# Designing a minibinder against UPF0102 protein COA56_09385

Target, UPF0102 protein COA56_09385 from Chloroflexota: MGRWGEDHARRYLEGKGYTVSATNYRSRWGEVDIVAQQGEELVFVEVKTRRGAGFGTPEESVTATKSHRLIATAQDYLQKNGLEQSPWRVDLISIHLDEKGKLLGVSHLENALEE

Starting binder, 67 residues: MKSKKFDKDSKEGKKLRSKAYKLIFDYYKSGKLSMSKAEIRKLYDELLEYGFSSNTFIMKSLKAYLQ

In silico complex, binder last:
């Protein structure tokens, strides 16, 4: 189910004109679900998939510990790909499904570490 | 118009953000600040000027480094 949610988020981003460069990128510091590009900006995307009622709840956003791991993993990606000078950000995509896996809604929070 | 001189989404705002992320990463990695306190203060003030909210993860982190 997490793979379905990540695959759906990838298609969502591609439909909005992003280019997906990697999925499930791992570093010694942690992981990020999707690495994408919007124009010149690198976008590191964390994906949450929820079953049941409720719209996305931004307050269940990124904790300080997870923020550090995401930043470290993003920096690792940038360093390994020679992109240290590129603009970048972290986004959160929340995918809400009913109990049968039907899409109820998608929330896309840009710059999740700045909210 | 996609960005402004004093907008967090401008070219300069994005550069300031990346600089803050690098500082946070360096501290997370080593426990040591990779900038002087004076440099961090300047970065903090510039981020405020570009519209970064003082209550975000980035801005709270920098404020904590300053005391």

The site spans a target helix carrying Ala64, Ser67, His68, Ile71, Ala72 and Gln75, the strand residues Glu41 and Trp88, and loops carrying Trp29, Pro87 and the C-terminal Leu113, Glu114 and Glu115. It thus offers both nonpolar surface and acidic side chains. The binder meets it with basic and aromatic residues from helix 1, several loop residues and the start of helix 3.

All structures and outcomes here are computed predictions, plausible but not confirmed by measurement. Each trial makes one or more replacements in the incumbent, the best binder so far, and is compared with it.

## The aromatic face of helix 1

Trial 1, Tyr21Val, is predicted to impair binding severely. In the incumbent, Tyr21 of helix 1 rests against target Ile71, Trp88 and Leu113, where helix, strand and tail come together. With valine, the binder cannot be placed reliably on the target. A short, branched side chain probably cannot reach across this nonpolar patch.

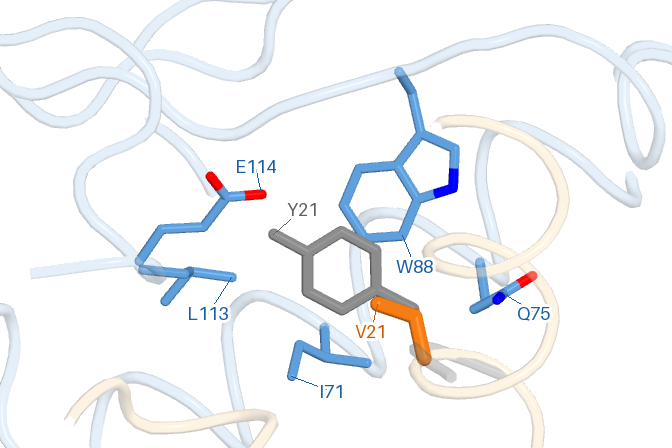
Tyr21Val beside target Ile71, Trp88 and Leu113, with the old side chain in gray, the new one in orange and target residues in blue. The close-ups each come from a single predicted structure, whose polar contacts are dashed; the text goes by what most predictions agree on, which may be fewer bonds.

Trial 2 makes Tyr28Leu, which is inferior by the score. Two turns further along helix 1, Tyr28 lies against target Trp29, His68 and Ala72. The variant has no dependable bound arrangement. Leucine is still hydrophobic, so the loss suggests that a broad ring better suits the flat tryptophan and histidine side chains.

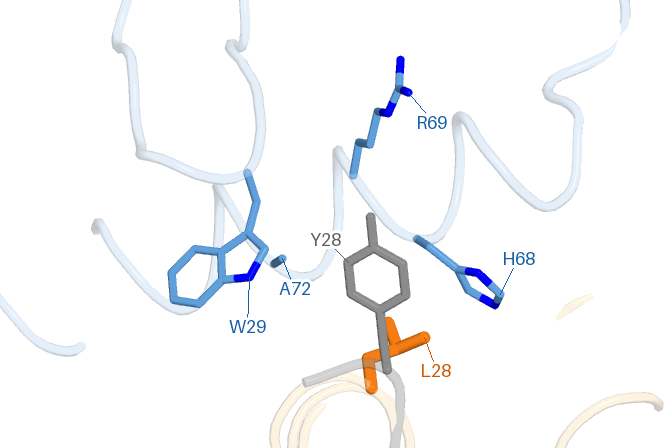
Tyr28Leu with target Trp29, His68, Arg69 and Ala72.

In trial 3, Asp7Lys + Tyr21His + Phe25Arg + Ile58Leu is predicted to destabilize the complex greatly. The incumbent's Phe25 covers target Trp29, Ala72 and Gln75, while its loop residue Asp7 has no lasting contact and Ile58, in helix 3, only grazes the target's tail. The variant's placement is uncertain. Making two aromatic packing residues more polar is a plausible cause, but the four effects cannot be separated.

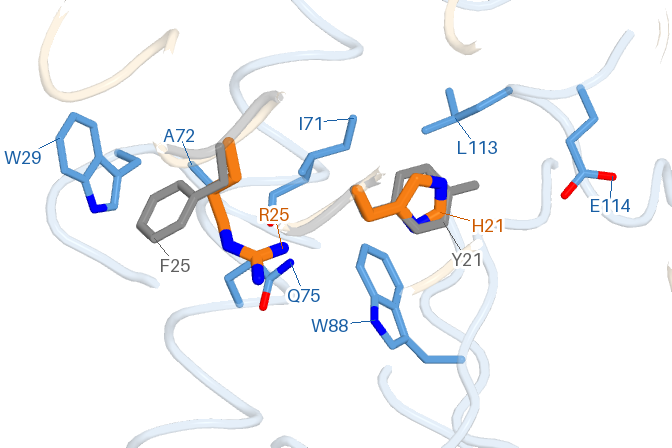
Tyr21His and Phe25Arg, overlaid on the earlier design's pose, with target Trp29, Ile71, Ala72 and Trp88.

Tyr21Phe, in trial 4, is about level with the incumbent by the score and is not kept. Phenylalanine meets target Ile71, Trp88 and Leu113 just as tyrosine does. At this stage, the ring appears to matter much more than its hydroxyl.

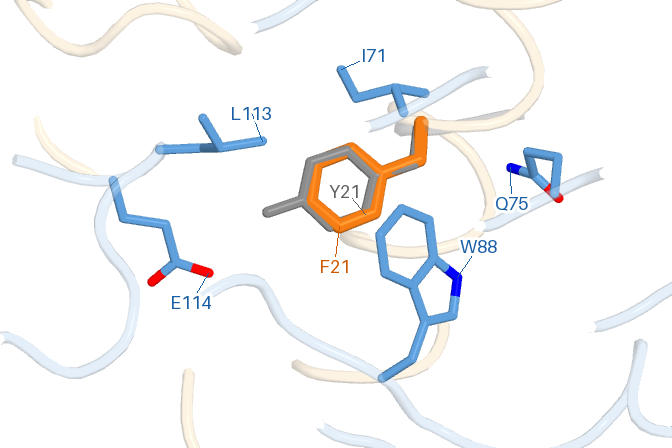
Tyr21Phe with target Ile71, Trp88, Leu113 and Glu114.

## The loop before helix 3

Trial 5, Thr56Ser, is predicted to improve binding and gives the new incumbent. Threonine at this loop position touches target Glu114, whereas serine touches Glu115 as well. Elsewhere, binder Lys8 gains a salt bridge to target Glu115, binder Tyr21 a hydrogen bond to target Glu114, and binder Phe57 a main-chain hydrogen bond with target Leu113. Removing the methyl group may let the target's tail settle closer to the binder.

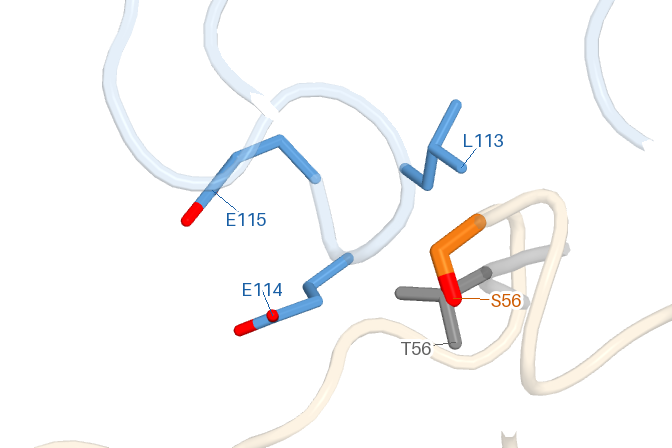
Thr56Ser with target Leu113, Glu114 and Glu115.

## Helix 1 and the surroundings of target Trp88

With Tyr21Lys, trial 6 is far inferior by the score. The tyrosine now provides both nonpolar packing and a hydrogen bond to target Glu114, and the lysine variant finds no convincing position on the target. A positive charge might seem suited to the nearby glutamate, but a flexible, charged chain is probably a poor substitute for the ring.

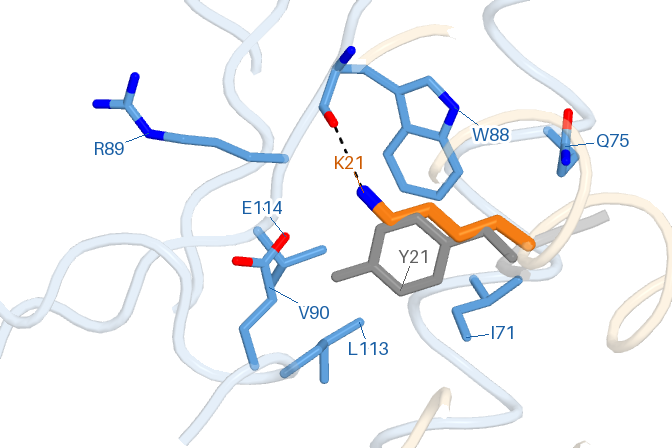
Tyr21Lys with target Ile71, Trp88, Arg89, Leu113 and Glu114.

Trial 7 introduces Lys22Arg, which is superior by the score and is carried forward. Both lysine and arginine at this helix 1 position only brush target Gln75. The charge is conserved, and the contacts do not explain the gain.

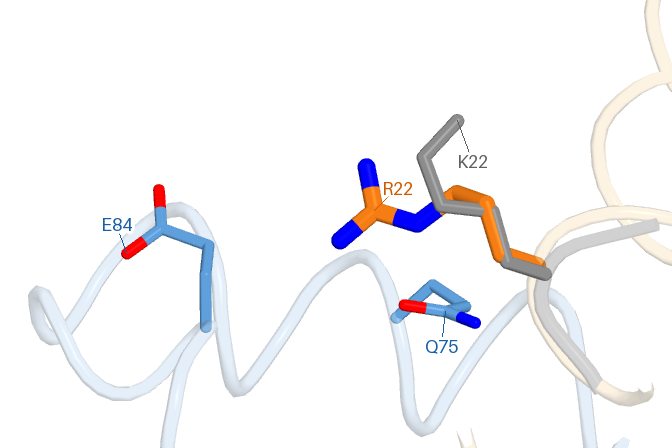
Lys22Arg with target Gln75 and Glu84.

In trial 8, Arg17Val + Tyr21Arg + Phe52Leu + Phe57Met is predicted to impair binding severely. The incumbent's Arg17, in helix 1, forms salt bridges with target Glu41 and Glu114 and a hydrogen bond to the backbone of Trp88. Binder Phe52, in a loop, leans on target Glu114, and binder Phe57, in helix 3, sits against target Ala64, Ser67, His68, Ile71 and Leu113. No trustworthy complex emerges for the variant. It gives up the bridging arginine and three rings at once, so no single replacement can be blamed.

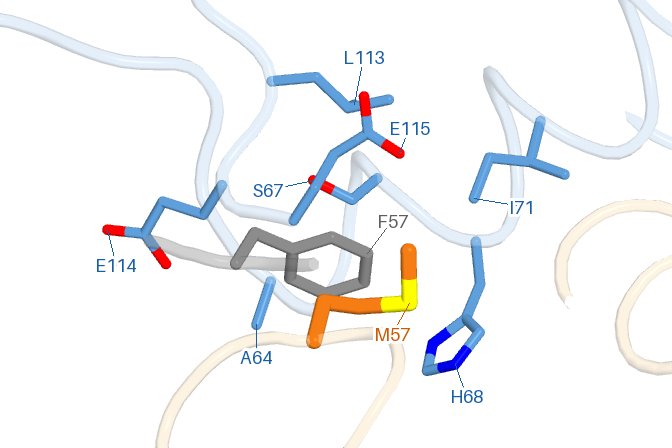
Phe57Met with target Ala64, Ser67, His68, Ile71 and Leu113.

Trial 9, Lys14Asn, is predicted to destabilize the complex markedly. Lys14 of helix 1 pairs with target Glu41 and lies along Pro87, while the shorter, neutral asparagine only skims Pro87. Binder Arg17 also loses its links to target Glu41 and the Trp88 backbone. The two basic residues, about a turn apart, seem to work as a unit.

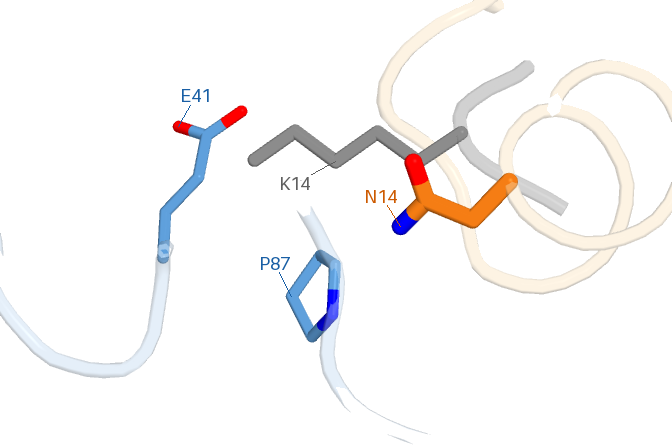
Lys14Asn with target Glu41 and Pro87.

Ser18Thr, in trial 10, leaves the score essentially unchanged, and the incumbent stays. Serine at this helix 1 position lightly touches target Ser86 and Trp88. Threonine also reaches Glu84 and Pro87, but these contacts are apparently too faint to matter.

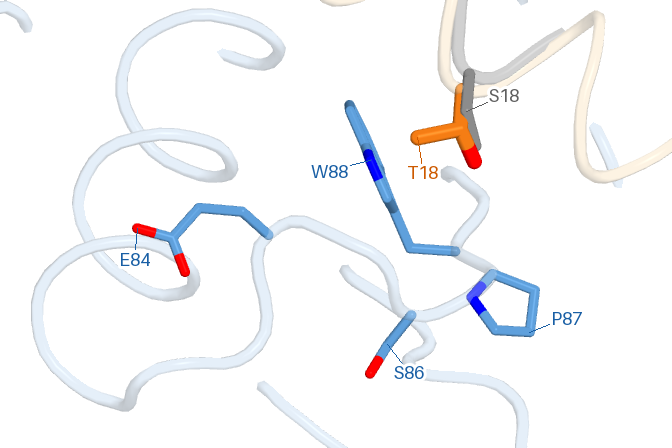
Ser18Thr with target Glu84, Ser86, Pro87 and Trp88.

## Helix 3 and the target's tail

Trial 11, Ser53Gln, is about even by the score and is not adopted. Either residue in this binder loop makes only glancing contact with target Glu114 and Glu115. The longer amide side chain finds no steady hydrogen bond to the target.

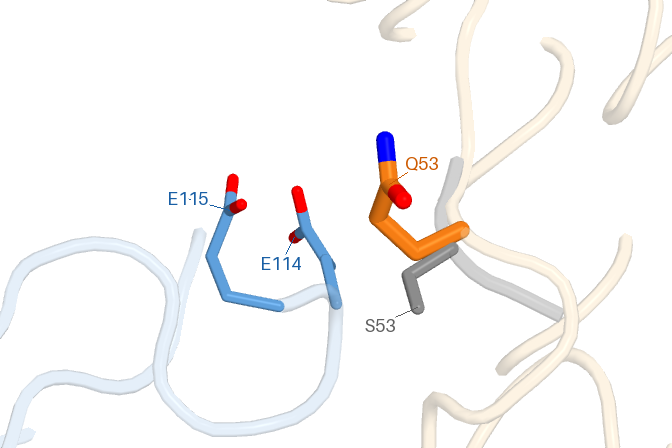
Ser53Gln with target Glu114 and Glu115.

In trial 12, Leu62Val is superior by the score and joins the incumbent. Neither residue at this helix 3 position stays in contact with the target, so the interface offers no explanation. An effect on the binder's own packing is possible.

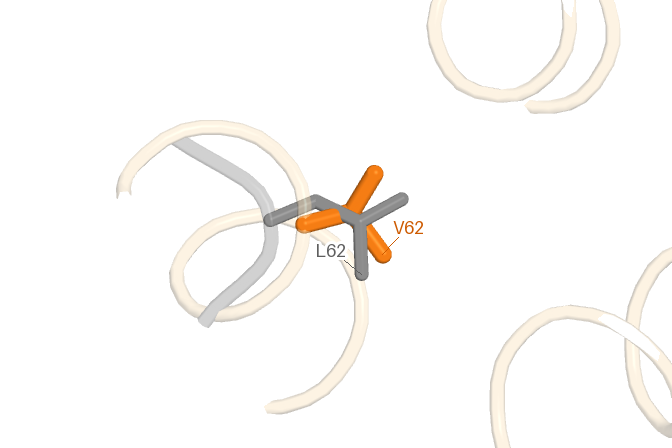
Leu62Val in the binder, with no target residue near enough to draw.

Trial 13 combines Asp7Ser + Ser18Thr + Tyr27Val + Ile58Leu and is predicted to stabilize the complex, so all four are carried forward. Binder positions 7 and 27 have no persistent target contact before or after, and Thr18 again makes only light ones. Leu58 keeps the main-chain hydrogen bond that Ile58 by now makes with target Leu113, but not its packing against Glu114. Binder Lys8 also loses its salt bridge to target Glu114. These changes do not account for the gain, and Ser18Thr alone is neutral in trial 10, so credit goes to the set.

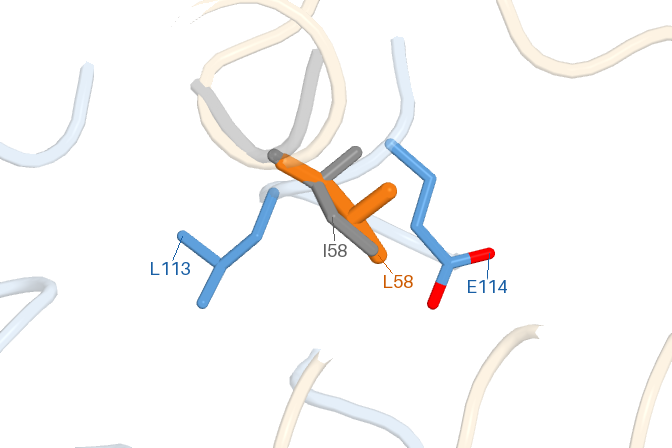
Ile58Leu with target Leu113 and Glu114.

Leu58Phe, in trial 14, is far inferior by the score. Phenylalanine retains the main-chain bond to target Leu113 and adds packing against Glu114. However, binder Tyr21 loses its packing with target Leu113, and binder Phe57 loses both its contact with target Ile71 and its main-chain bond to Leu113. The larger ring probably pushes more important neighbors out of place.

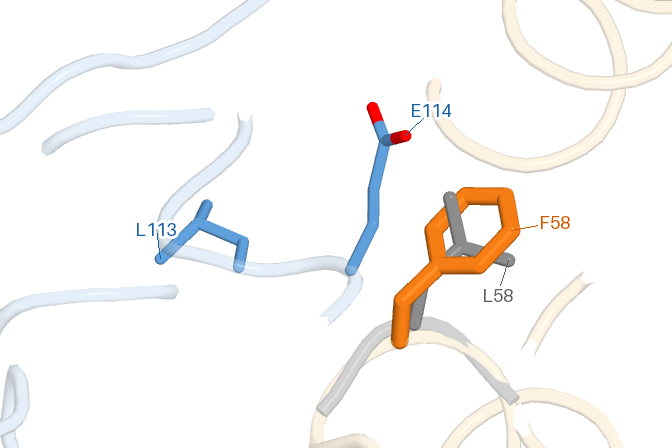
Leu58Phe with target Leu113 and Glu114.

Trial 15, Ser56His, is predicted to impair binding. Like serine, histidine lies against target Glu114 and Glu115, and it adds a hydrogen bond to the Glu115 backbone. The contacts alone do not explain the loss. Since serine outperforms both threonine and histidine, small size may be what suits this loop position.

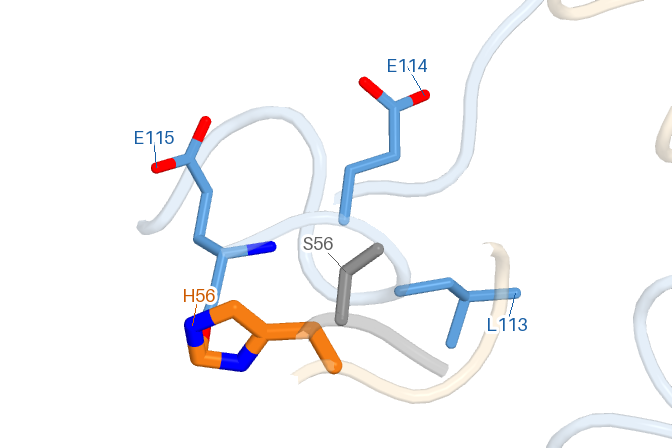
Ser56His with target Leu113, Glu114 and Glu115.

In trial 16, Phe57Leu is predicted to destabilize the complex greatly. Leucine keeps the contacts with target Ala64 and Leu113, including the main-chain bond, and picks up target Val62, but gives up Ser67, His68 and Ile71. Target His68 instead gains packing from binder Ile24 and a hydrogen bond from binder Ser61. These apparently cannot make up for a ring lying along the target helix.

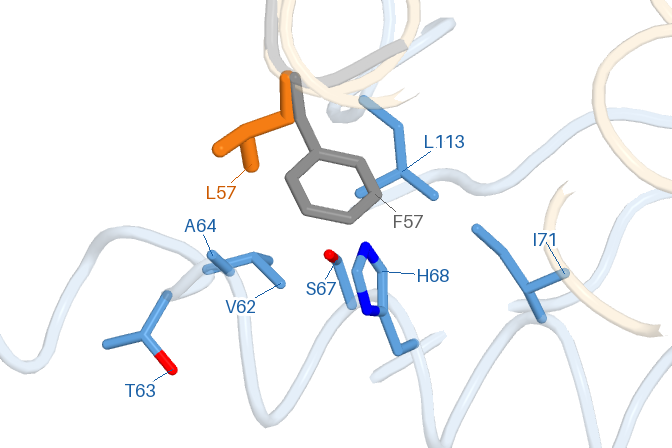
Phe57Leu with target Val62, Ala64, Ser67, His68, Ile71 and Leu113.

Trial 17, Ala64Ser, makes no appreciable difference to the score and is not kept. This position in the binder's helix 3 has no sustained target contact with either side chain, which fits the neutral outcome.

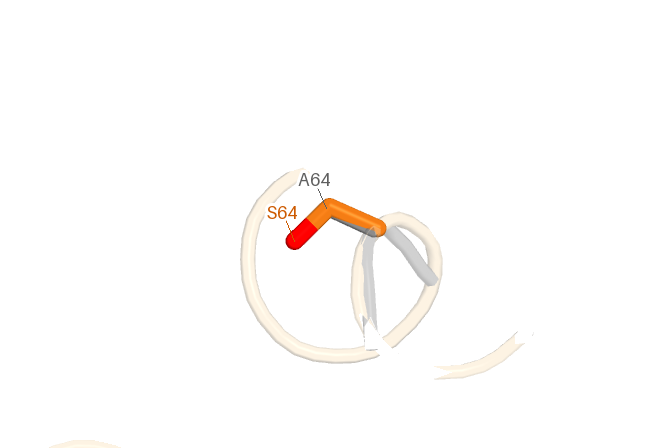
Ala64Ser in the binder, with no target residue near enough to draw.

## The whole interface

The best design comes from trial 13 and carries Asp7Ser + Ser18Thr + Lys22Arg + Tyr27Val + Thr56Ser + Ile58Leu + Leu62Val. It is far superior to the starting binder by the score, and its interface is predicted with confidence.

Final binder: MKSKKFSKDSKEGKKLRTKAYRLIFDVYKSGKLSMSKAEIRKLYDELLEYGFSSNSFLMKSVKAYLQ

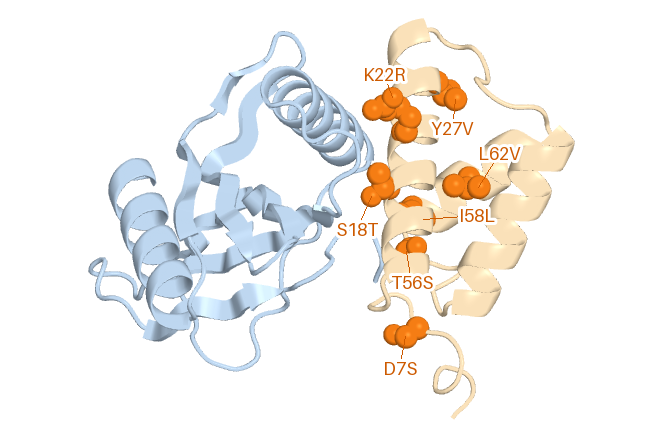
The final complex, with the target in pale blue, the binder in pale orange and side chains that differ from the start as orange spheres.

The predictions favor aromatic side chains over the target's nonpolar surface. Binder position 21 calls for tyrosine or phenylalanine against target Ile71, Trp88 and Leu113. Binder Tyr28 and Phe57 both contact target His68, and leucine is an inadequate substitute for either. Binder Phe25 also covers target Trp29, although it is never tested alone.

For the acidic residues, the predictions favor keeping binder Lys14 and Arg17 together at target Glu41, with the direct evidence coming from position 14. Along the target's tail, they favor a small serine at binder position 56, an aliphatic residue such as leucine at 58, and main-chain hydrogen bonds from 57 and 58 to target Leu113. Binder Arg22 and Val62 also help, for reasons the contacts do not reveal.

The changes to avoid, by these predictions, are a small or positively charged residue at binder position 21, leucine in place of the rings at 28 and 57, a short neutral side chain at 14, and extra bulk at 56 or 58, even when that bulk adds a contact of its own.